A lysine on a helix is the most distinctive residue of the site described here. It carries a positive charge on a surface that also offers greasy side chains, acidic side chains and exposed loop backbone. The target is 4-carboxymuconolactone decarboxylase from Flavobacteriaceae, an enzyme of a family known for its role in the bacterial breakdown of aromatic compounds. The sequence shown may be one domain of it.

Target sequence: MVGEDTFDRGMYVRRTVLGDAHVDRANGNKNEFNTDFQEFISHYAWGEIWTRPGLPKHSRSLITLAMLIPLNKKAEFKMHVKAAFNNGVTKDEIKEVILQSGIYCGLPAANDAMHSAEEVFTDLGIEY

That lysine is K82. On the same face, helices supply R15, D20, A21, F85, N86, D123 and L124, while loops supply G19, G88, V89, G125, I126 and E127. A binder therefore meets charge, nonpolar surface and open backbone close together.

The binder is a nanobody, a single antibody domain that reaches its target mostly through three loops, CDR1, CDR2 and CDR3. Residues are numbered straight along each chain, not by an antibody scheme.

Starting binder sequence: EVQLVESGGGLVQAGGSLRLSCVASGITIEDNTLAWYRQPPGNERDWVATIIGQNTFYADSVKGRFTVSRDNAKNTLYLQMNSLEPEDTATYYCWDIDNKIWGQGTLVTVSS

Here is the predicted structure of the unmutated complex.
């Protein structure tokens, strides 16, 4: 199903979306236990899904943020807030995703997402 | 090895304009989070602007006057500074947020 060409495309997309520094840290943290999982991520998430032409990367980032809010995965959500800027998502669009999630996912989750987004802006030096 | 080299600083009269450049090596500027900071004489470094992907962000003190941009083919970050005032006098630094690398800085002096 997945070939080496898909892995290479996945790694390219992963760097474009998450940034070189993030990918270099993930590669530096690879070990015998986690290597197969990291390759699975690069093949299937980045190589197969993120490369599909049916939605642009901008839309995929908005969808990813929305799905992560109710999962209560703060580290993953924060990583994707930063990554969304690489895909042309704006600060205002991130706000809109969080507002919408308050209606459909509940205000406690949306409130946590708001605070998590603010942490990312602080880490990037961005006024908000 | 990541290196950032700033240039384009100098003396300019109030109301004037100047464009700063930051040439990067060891990274692909398009794929990284880059920022401009400035250090006024005798003060700490202050955030000026950040570019990440297609988004730009500015400190309130420079909004409408400064524009951050990049040229991916030249691997160069720019800061276009218009309507300069004496309070803009500072050493301007390029900062790679992801790798935590500073450039050497370029001095901008705005005279009255």
């Amino acid at each position: 199903m997945v070939g080496e060409d898909t892995f290479d495309r996945g790694m390219y997309v992963r760097r474009t979306v998450l940034g070189d520094a993030h990918v270099d840290r993930a590669n530096g943290n690879k070990n015998e236990f986690n290597t197969d999982f990291q390759e699975f991520i690069s093949h299937y998430a980045w190589g197969e899904i993120w490369t599909r032409p049916g939605l642009p990367k901008h839309s995929r980032s908005l969808i990813t943020l929305a799905m992560l809010i109710p999962l209560n995965k703060k580290a993953e959500f924060k990583m994707h807030v930063k990554a969304a800027f690489n895909n042309g998502v704006t600060k205002d669009e991130i706000k809109e995703v969080i507002l919408q999630s308050g209606i459909y996912c509940g205000l406690p989750a949306a409130n946590d997402a708001m605070h998590s987004a603010e942490e990312v802006f602080t880490d990037l030096g961005i006024e908000y | 090895e990541v290196q950032l080299v700033e240039s384009g600083g100098g003396l300019v009269q109030a109301g004037g304009s100047l464009r700063l450049s930051c040439v990067a090596s060891g990274i692909t500027i398009e794929d990284n989070t880059l920022a401009w900071y400035r250090q006024p004489p005798g003060n700490e470094r202050d955030w000026v602007a950040t570019i990440i992907g297609q988004n730009t962000f500015y400190a309130d003190s420079v909004k409408g006057r400064f524009t951050v941009s990049r040229d991916n083919a030249k691997n160069t970050l720019y800061l276009q500074m218009n309507s300069l005032e004496p309070e803009d006098t500072a050493t301007y630094y390029c900062w790679d947020i992801d790798n935590k690398i500073w450039g050497q800085g370029t001095l901008v002096t705005v005279s009255s």

Each mutant below is made from the running best, the most favorable design found up to that point. The structures are models, and every verdict on binding comes from a computed score of the interface, not from a measurement.

## N55→Q

The swap is N55→Q, in CDR2 of the binder. What N55→Q is predicted to do to binding is strengthen it, so Q55 enters the running best.

The model of the starting design settles on no dependable placement, so there are no earlier contacts for N55 to set beside the new ones. In the mutant, the side chain of Q55 hydrogen-bonds to the target's backbone at F85 and V89 and lies against G88. Glutamine carries the same amide group as asparagine on a longer side chain, and that extra length may help it reach this stretch of backbone.

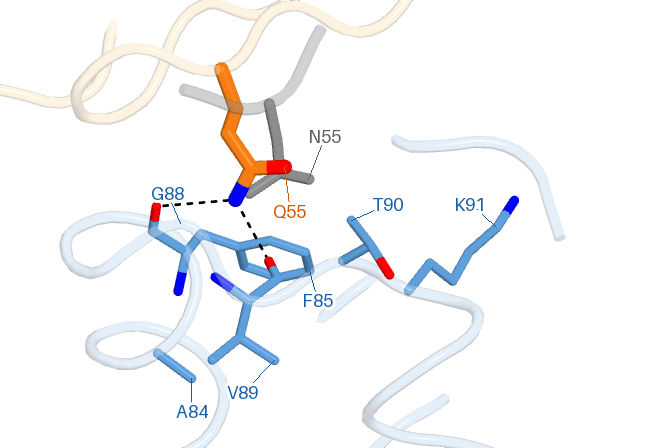
N55→Q in CDR2, with the old side chain in gray, the new one in orange and target residues A84, F85, G88, V89, T90 and K91 in blue. These views use one predicted model apiece and draw its polar contacts as dashes; a bond that most other predictions lack is treated as absent in the text.

## F57→W

The next swap, F57→W, is also in CDR2. With F57→W, predicted binding comes out weaker than for the running best, which keeps F57.

In the running best, F57 sits against F85 and I126 of the target, an aromatic ring among nonpolar neighbors. The mutant's model gives no reliable placement, so what W57 would touch is unknown. Tryptophan is aromatic too, but larger, and the space beside F85 and I126 may not accommodate the extra bulk.

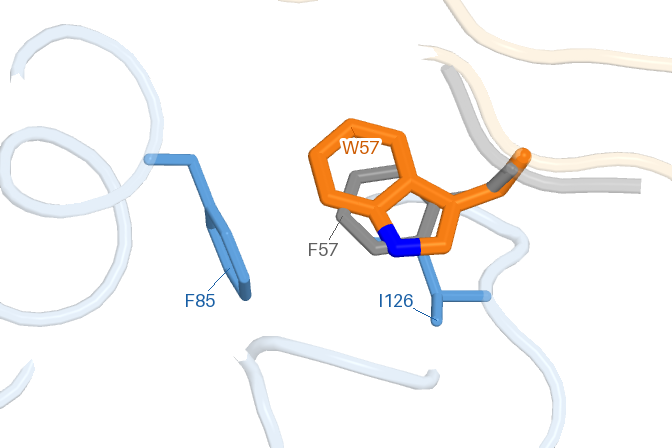
F57→W in CDR2, beside target residues F85 and I126.

## I97→N

This mutant moves to CDR3 with I97→N. The sequence containing I97→N is predicted to bind the target with about unchanged tightness, and the running best stays as it was, with I97.

I97 rests on L124 of the target. N97 gives up that nonpolar contact; its side chain hydrogen-bonds instead to K82 and to the backbone of D123. Nearby, binder K100 forms a salt bridge with D123. Elsewhere, D31 no longer packs against D20, and W47 loses its hydrogen bond to the backbone of G125. The polar gains and the losses may roughly cancel.

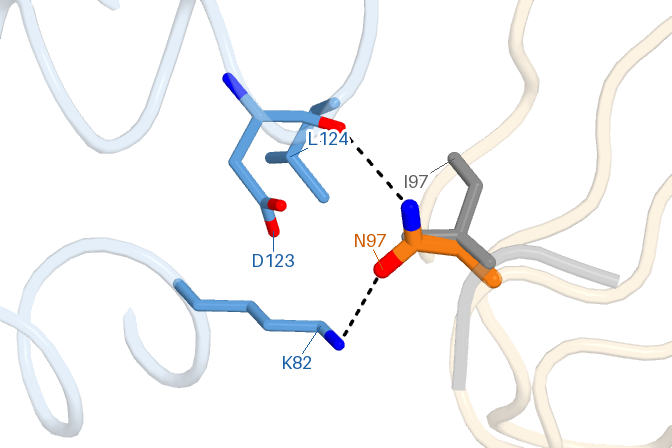
I97→N in CDR3, near target residues K82, D123 and L124.

## T33→F + G53→F + D98→G

Three swaps arrive together: T33→F in CDR1, G53→F in CDR2 and D98→G in CDR3. Computed scoring of T33→F + G53→F + D98→G against the target places it far below the running best, and none of the three is kept.

Before the change, T33 only grazes K82 and L124. G53 hydrogen-bonds through its own backbone to N86, and D98 lies against A21 while forming a salt bridge with K82. The mutant has no trustworthy placement, so its contacts can't be read. Glycine has no charge to offer K82, which probably hurts, but the mutant doesn't show how the loss divides among the swaps.

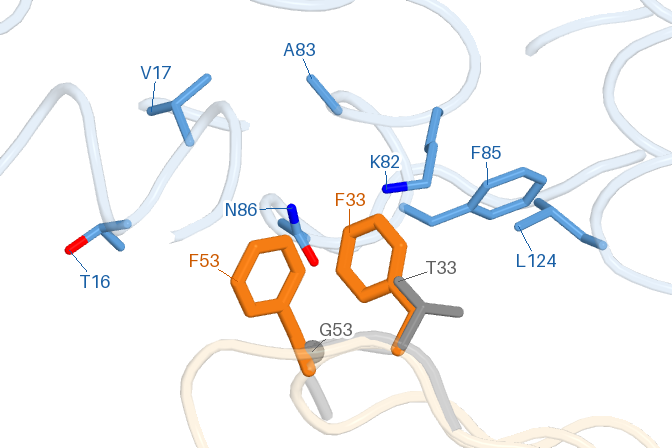
T33→F and G53→F laid onto the pose of the design they were made from, with target residues T16, V17, K82, A83, F85, N86 and L124.

## D31→N

D31→N is a single swap in CDR1. What D31→N is predicted to do to binding is strengthen it, by a large margin. The running best now carries N31 along with Q55.

D31 packs against D20 of the target, which places two negative charges close together. N31 is nearly the same size but neutral. It hydrogen-bonds with D20 and packs against both D20 and R15. The hydrogen bond from W47 to the backbone of G125 is lost, yet the prediction still improves greatly. Relief of the repulsion between like charges is a likely reason.

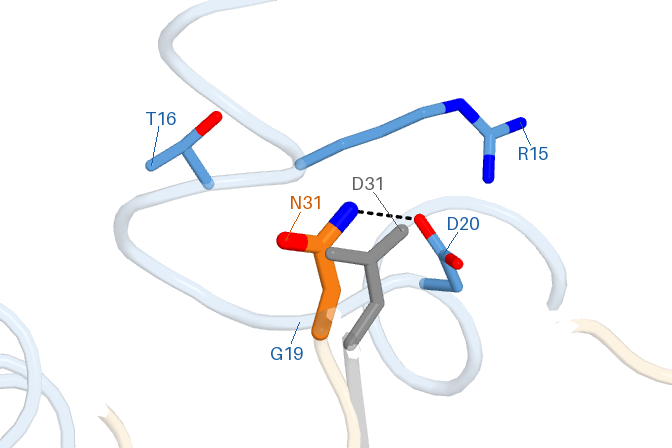
D31→N in CDR1, facing target residues R15, T16, G19 and D20.

## T50→N

In this mutant the swap is T50→N, at the start of CDR2. With T50→N, predicted binding comes out far weaker than for the running best, so T50 stays.

The side chain of T50 hydrogen-bonds to the backbone of L124, and N50 does the same. The neighbors shift: I52 leaves K82 and N86 for L124 and I126, W47 loses its packing on I126, and N31 gains a backbone-to-backbone hydrogen bond with D20. These contacts don't account for so large a drop. Asparagine is bulkier than threonine, and the position may tolerate little extra size.

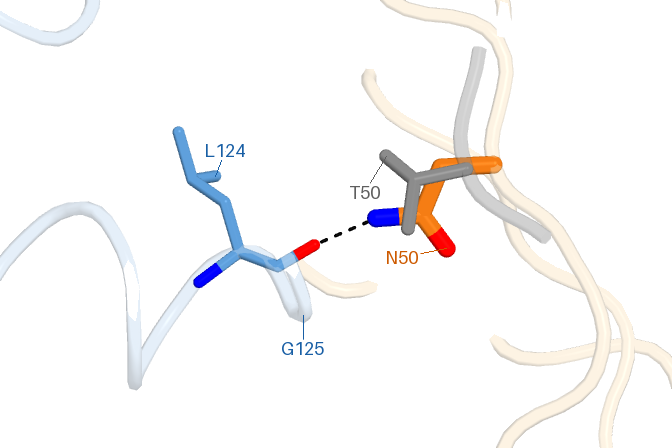
T50→N in CDR2, near target residues L124 and G125.

## T33→D

T33→D places an acid in CDR1. The sequence containing T33→D is predicted to bind the target far more loosely, and T33 is retained.

On paper the contacts look richer. T33 merely brushes K82 and L124, while D33 packs against K82 and forms a salt bridge with it. N31 gains a backbone-to-backbone hydrogen bond with D20, D98 packs on A21, and I52 trades K82 and N86 for L124. The contacts alone don't explain the result. One possibility is that K82 already has an acidic partner in the binder's D98, so a second negative charge brings more cost than benefit.

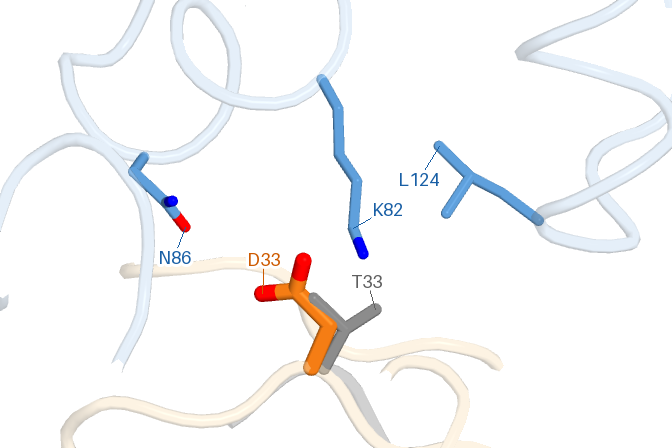
T33→D in CDR1, near target residues K82, N86 and L124.

## Q55→M

Position 55 in CDR2 changes again, now by Q55→M. Computed scoring of Q55→M against the target places it below the running best, which keeps Q55.

Q55 hydrogen-bonds to the backbone of F85 and V89 and packs on G88. M55 is of similar length but nonpolar. It packs against F85, G88 and T90, and F57 picks up a contact with K91, but the hydrogen bonds to the backbone are gone. Their loss is a reasonable explanation: exposed backbone calls for a polar partner, which methionine's side chain does not supply here.

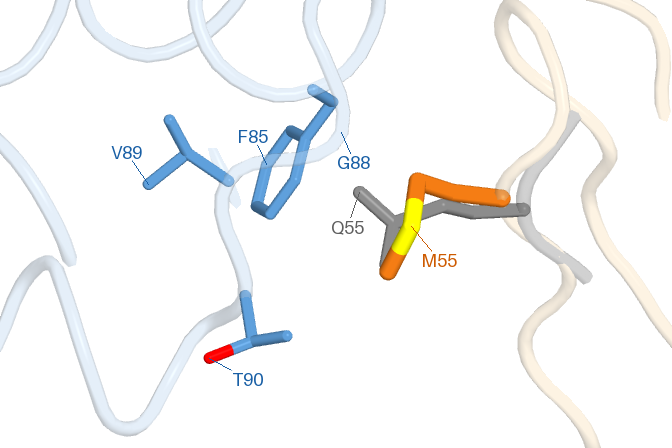
Q55→M in CDR2, over target residues F85, G88, V89 and T90.

## I97→N, on the current background

I97→N returns in CDR3, now in a binder that carries N31. What I97→N is predicted to do to binding here is weaken it, so I97 remains.

The local exchange is the same as before. I97 packs on L124, whereas N97 hydrogen-bonds to K82 and to the backbone of D123, with K100 again forming a salt bridge with D123. The swap was roughly neutral when residue 31 was aspartate and is unfavorable now that it is asparagine. The contacts don't show why the background matters, but the value of a swap can clearly depend on the design that receives it.

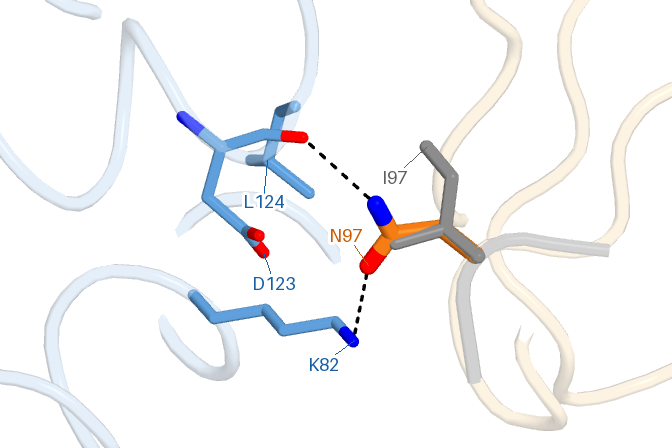
I97→N in CDR3 of the binder carrying N31, near target residues K82, D123 and L124.

## T50→E

The swap T50→E puts a long, negatively charged side chain in CDR2. With T50→E, predicted binding comes out far weaker than for the running best, and T50 is kept.

T50 is a small residue whose side chain hydrogen-bonds to the backbone of L124. No dependable placement emerges for the mutant, so the fate of that bond is unknown. Glutamate is considerably larger than threonine as well as charged, and crowding is a plausible cause, in keeping with the result for T50→N.

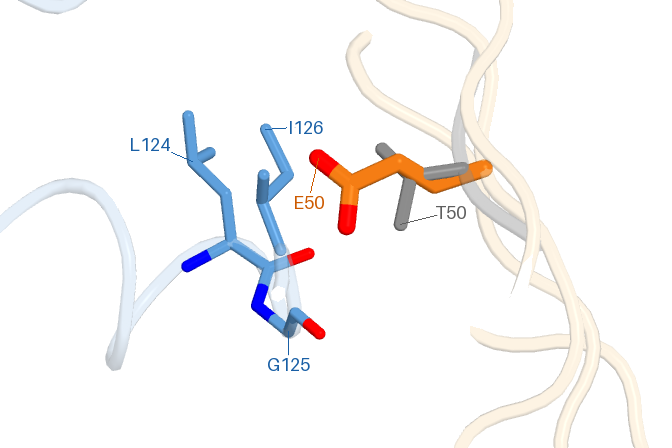
T50→E laid onto the pose of the design it was made from, with target residues L124, G125 and I126.

## F57→N

This mutant returns to the aromatic position in CDR2 with F57→N. The sequence containing F57→N is predicted to bind the target far more loosely, so F57 stays in the running best.

F57 covers both F85 and I126. N57 still packs on I126 but no longer on F85. W47 gains a hydrogen bond to the backbone of G125, which evidently doesn't compensate. Asparagine is smaller and polar, a poor substitute for an aromatic ring beside nonpolar side chains.

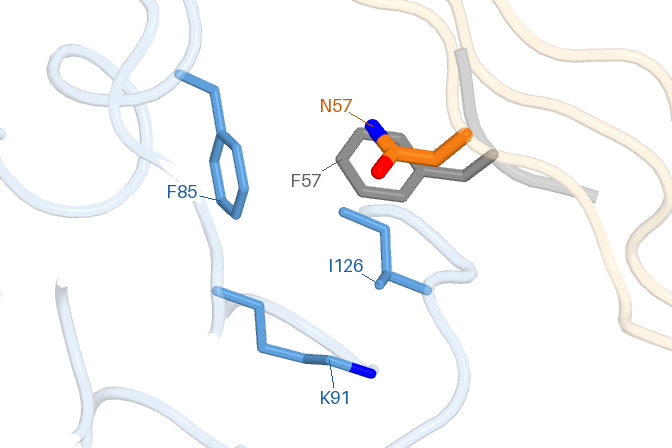
F57→N in CDR2, near target residues F85, K91 and I126.

## T33→V + Q55→L + D98→N

One swap falls in each loop: T33→V in CDR1, Q55→L in CDR2 and D98→N in CDR3. Computed scoring of T33→V + Q55→L + D98→N against the target places it far below the running best, which is unchanged.

The running best has T33 grazing K82 and L124, Q55 bonded to the backbone of F85 and V89 and resting on G88, and D98 in a salt bridge with K82. The mutant's placement is too uncertain to read. Still, leucine's side chain cannot form the hydrogen bonds of Q55, and neutral asparagine cannot form the salt bridge of D98. Either loss could contribute, and the mutant doesn't separate them.

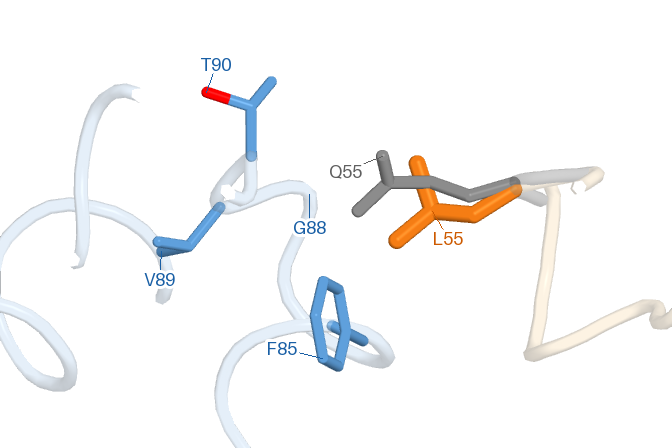
Q55→L laid onto the pose of the design it was made from, with target residues F85, G88, V89 and T90.

## N32→L + F57→R + Y58→E

Here N32→L in CDR1 joins F57→R and Y58→E in CDR2. What N32→L + F57→R + Y58→E is predicted to do to binding is weaken it severely, and all three original residues stay.

N32 just touches D20, and Y58 just touches E127, so F57, packed on F85 and I126, has the most contact to lose. The mutant yields no dependable placement. Replacing the aromatic ring with a charged arginine probably costs nonpolar packing, though the other swaps may share the blame.

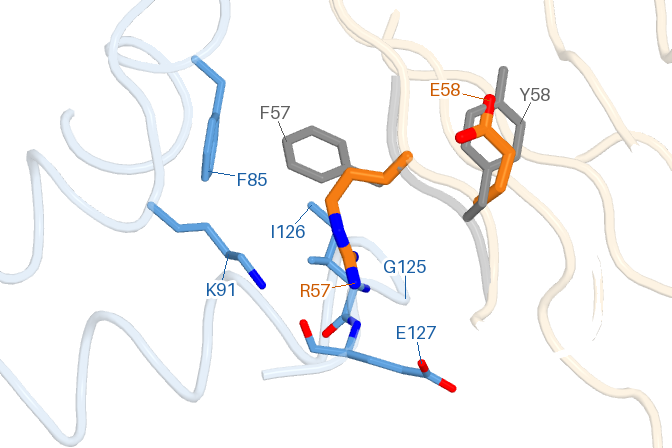
F57→R and Y58→E laid onto the pose of the design they were made from, with target residues F85, K91, G125, I126 and E127.

## N31→G + F57→L + Y58→W

This set combines N31→G in CDR1 with F57→L and Y58→W in CDR2. With N31→G + F57→L + Y58→W, predicted binding comes out weaker than for the running best, and no swap is carried forward.

N31 hydrogen-bonds with D20 and packs on R15 and D20; G31 only skims G19 and D20. L57 keeps the packing on F85 and I126. Y58 had a marginal contact with E127, and W58 has no lasting one. I52 gains L124, and D98 gains A21. Glycine has no side chain to bond with D20, which may be the main loss, but the swaps weren't separated.

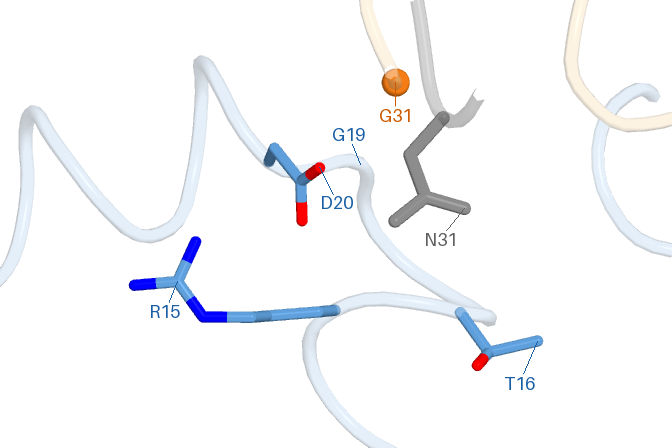
N31→G in CDR1, near target residues R15, T16, G19 and D20.

## F57→G

F57→G removes the side chain at position 57 of CDR2. The sequence containing F57→G is predicted to bind the target far more loosely, and F57 is retained.

Where F57 packs on F85 and I126, G57 only skims G125 and I126. W47 also loses its packing on I126 and E127, and I52 moves from N86 to L124. There are gains, with T28 hydrogen-bonding through its backbone to D20 and T50 packing on L124, but they don't rescue the prediction. The missing nonpolar bulk is the likely cause.

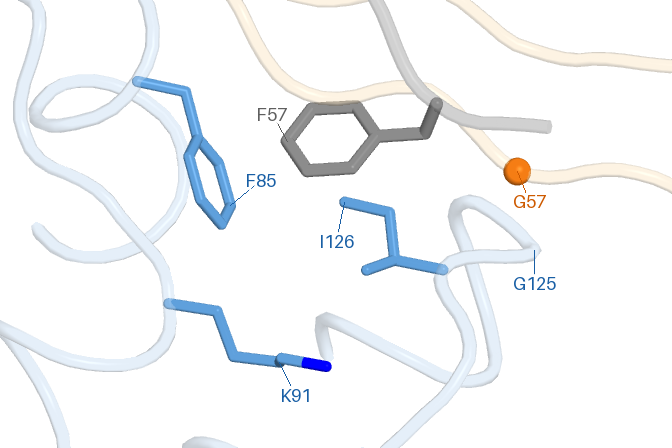
F57→G in CDR2, near target residues F85, K91, G125 and I126.

## N31→H + N32→W + T33→D

Three adjacent CDR1 residues change at once: N31→H, N32→W and T33→D. Computed scoring of N31→H + N32→W + T33→D against the target places it far below the running best, so the loop stays as it was.

H31 keeps a hydrogen bond and packing with D20 and adds a backbone-to-backbone bond, but loses R15. W32 hydrogen-bonds with D20 and packs on D20 and A21, where N32 barely reached D20. D33 forms a salt bridge with K82. The contacts again look generous and don't explain the drop. T33→D alone was also strongly unfavorable, so it may be responsible here; the effects of H31 and W32 remain unknown.

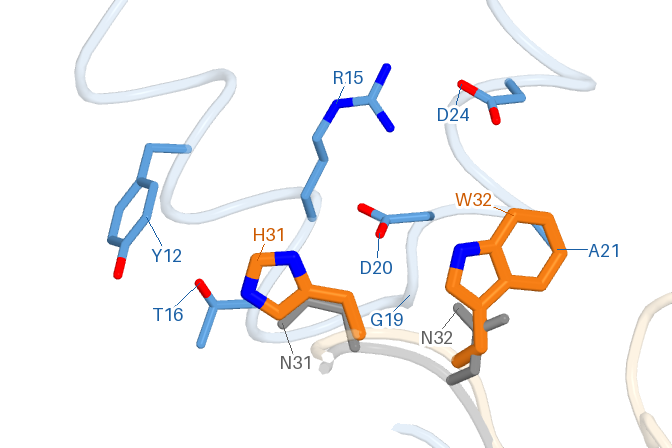
N31→H and N32→W in CDR1, near target residues Y12, R15, T16, G19, D20, A21 and D24.

## N32→Y + I97→N + N99→D

This mutant joins N32→Y in CDR1 to I97→N and N99→D in CDR3. What N32→Y + I97→N + N99→D is predicted to do to binding is strengthen it. All three swaps enter the running best, beside N31 and Q55.

Y32 packs on D20 and A21, where N32 had only a slight contact with D20. N97 exchanges packing on L124 for hydrogen bonds to K82 and the backbone of D123. D99, like N99, only grazes A21. Around them, N31 gains a backbone-to-backbone hydrogen bond with D20, T33 packs on K82, and D98 packs on A21. I97→N alone was unfavorable on this same background, so it doesn't explain the gain by itself. The broad aromatic side chain of Y32 may help, but it was never tested alone.

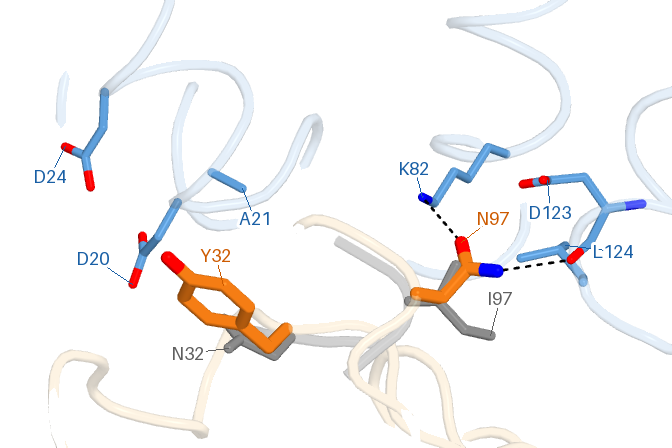
N32→Y and I97→N, near target residues D20, A21, D24, K82, D123 and L124.

## T33→P + Y58→R + K100→G

The swaps here are T33→P in CDR1, Y58→R in CDR2 and K100→G in CDR3. With T33→P + Y58→R + K100→G, predicted binding comes out far weaker than for the running best, which keeps T33, Y58 and K100.

T33 packs on K82, while P33 packs on L124. R58 grazes E127 much as Y58 did. K100 forms a salt bridge with D123, and G100 makes no lasting contact, although N97 gains packing on L124. Glycine cannot replace lysine's positive charge, so the lost salt bridge is a likely contributor, but its share can't be isolated.

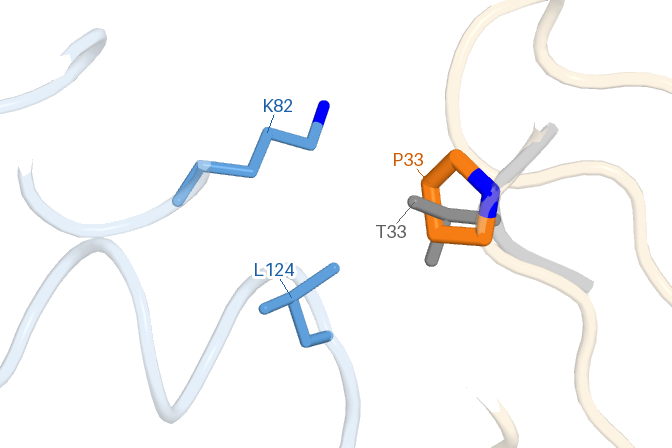
T33→P in CDR1, near target residues K82 and L124.

## The best design and what the target wants

The overall best is the binder carrying D31→N, N32→Y, N55→Q, I97→N and N99→D, predicted to bind far better than the starting design.

Final binder sequence: EVQLVESGGGLVQAGGSLRLSCVASGITIENYTLAWYRQPPGNERDWVATIIGQQTFYADSVKGRFTVSRDNAKNTLYLQMNSLEPEDTATYYCWDNDDKIWGQGTLVTVSS

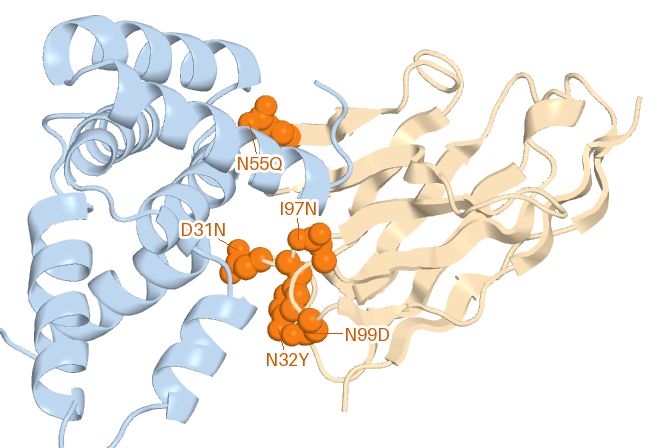
The whole final complex, with the target in pale blue, the binder in pale orange and the side chains that differ from the start as orange spheres.

The predictions favor a binder that answers each part of this surface in kind. Beside F85 and I126, position 57 favors phenylalanine: tryptophan, asparagine and glycine each do worse alone, and leucine and arginine appear only in losing combinations. Next to it, position 55 favors glutamine, long and polar enough to hydrogen-bond to the backbone of F85 and V89. Methionine is worse there, and leucine was tried only in company.

Position 50 favors small threonine, bonded to the backbone of L124; asparagine and glutamate are both far worse. Near D20, position 31 favors a neutral side chain that can hydrogen-bond, and an aspartate there is best avoided. Tyrosine at 32 is promising but unproven alone.

K82 is served by D98, whose charge seems worth keeping, though it was lost only alongside other changes. Adding an acid at 33 is predicted to be harmful, so threonine is the safer choice. K100 suits D123 on similar, shared evidence. Asparagine at 97 depends on its background: neutral once, unfavorable once, and part of a winning set.

W47, packed on G125, I126 and E127, and G53, bonded through its backbone to N86, also belong to the modelled interface. W47 was never changed, and G53 only in company, so the case for keeping them rests mainly on their contacts. More broadly, new contacts alone are a poor guide: T33→D gained a salt bridge and still fell far behind.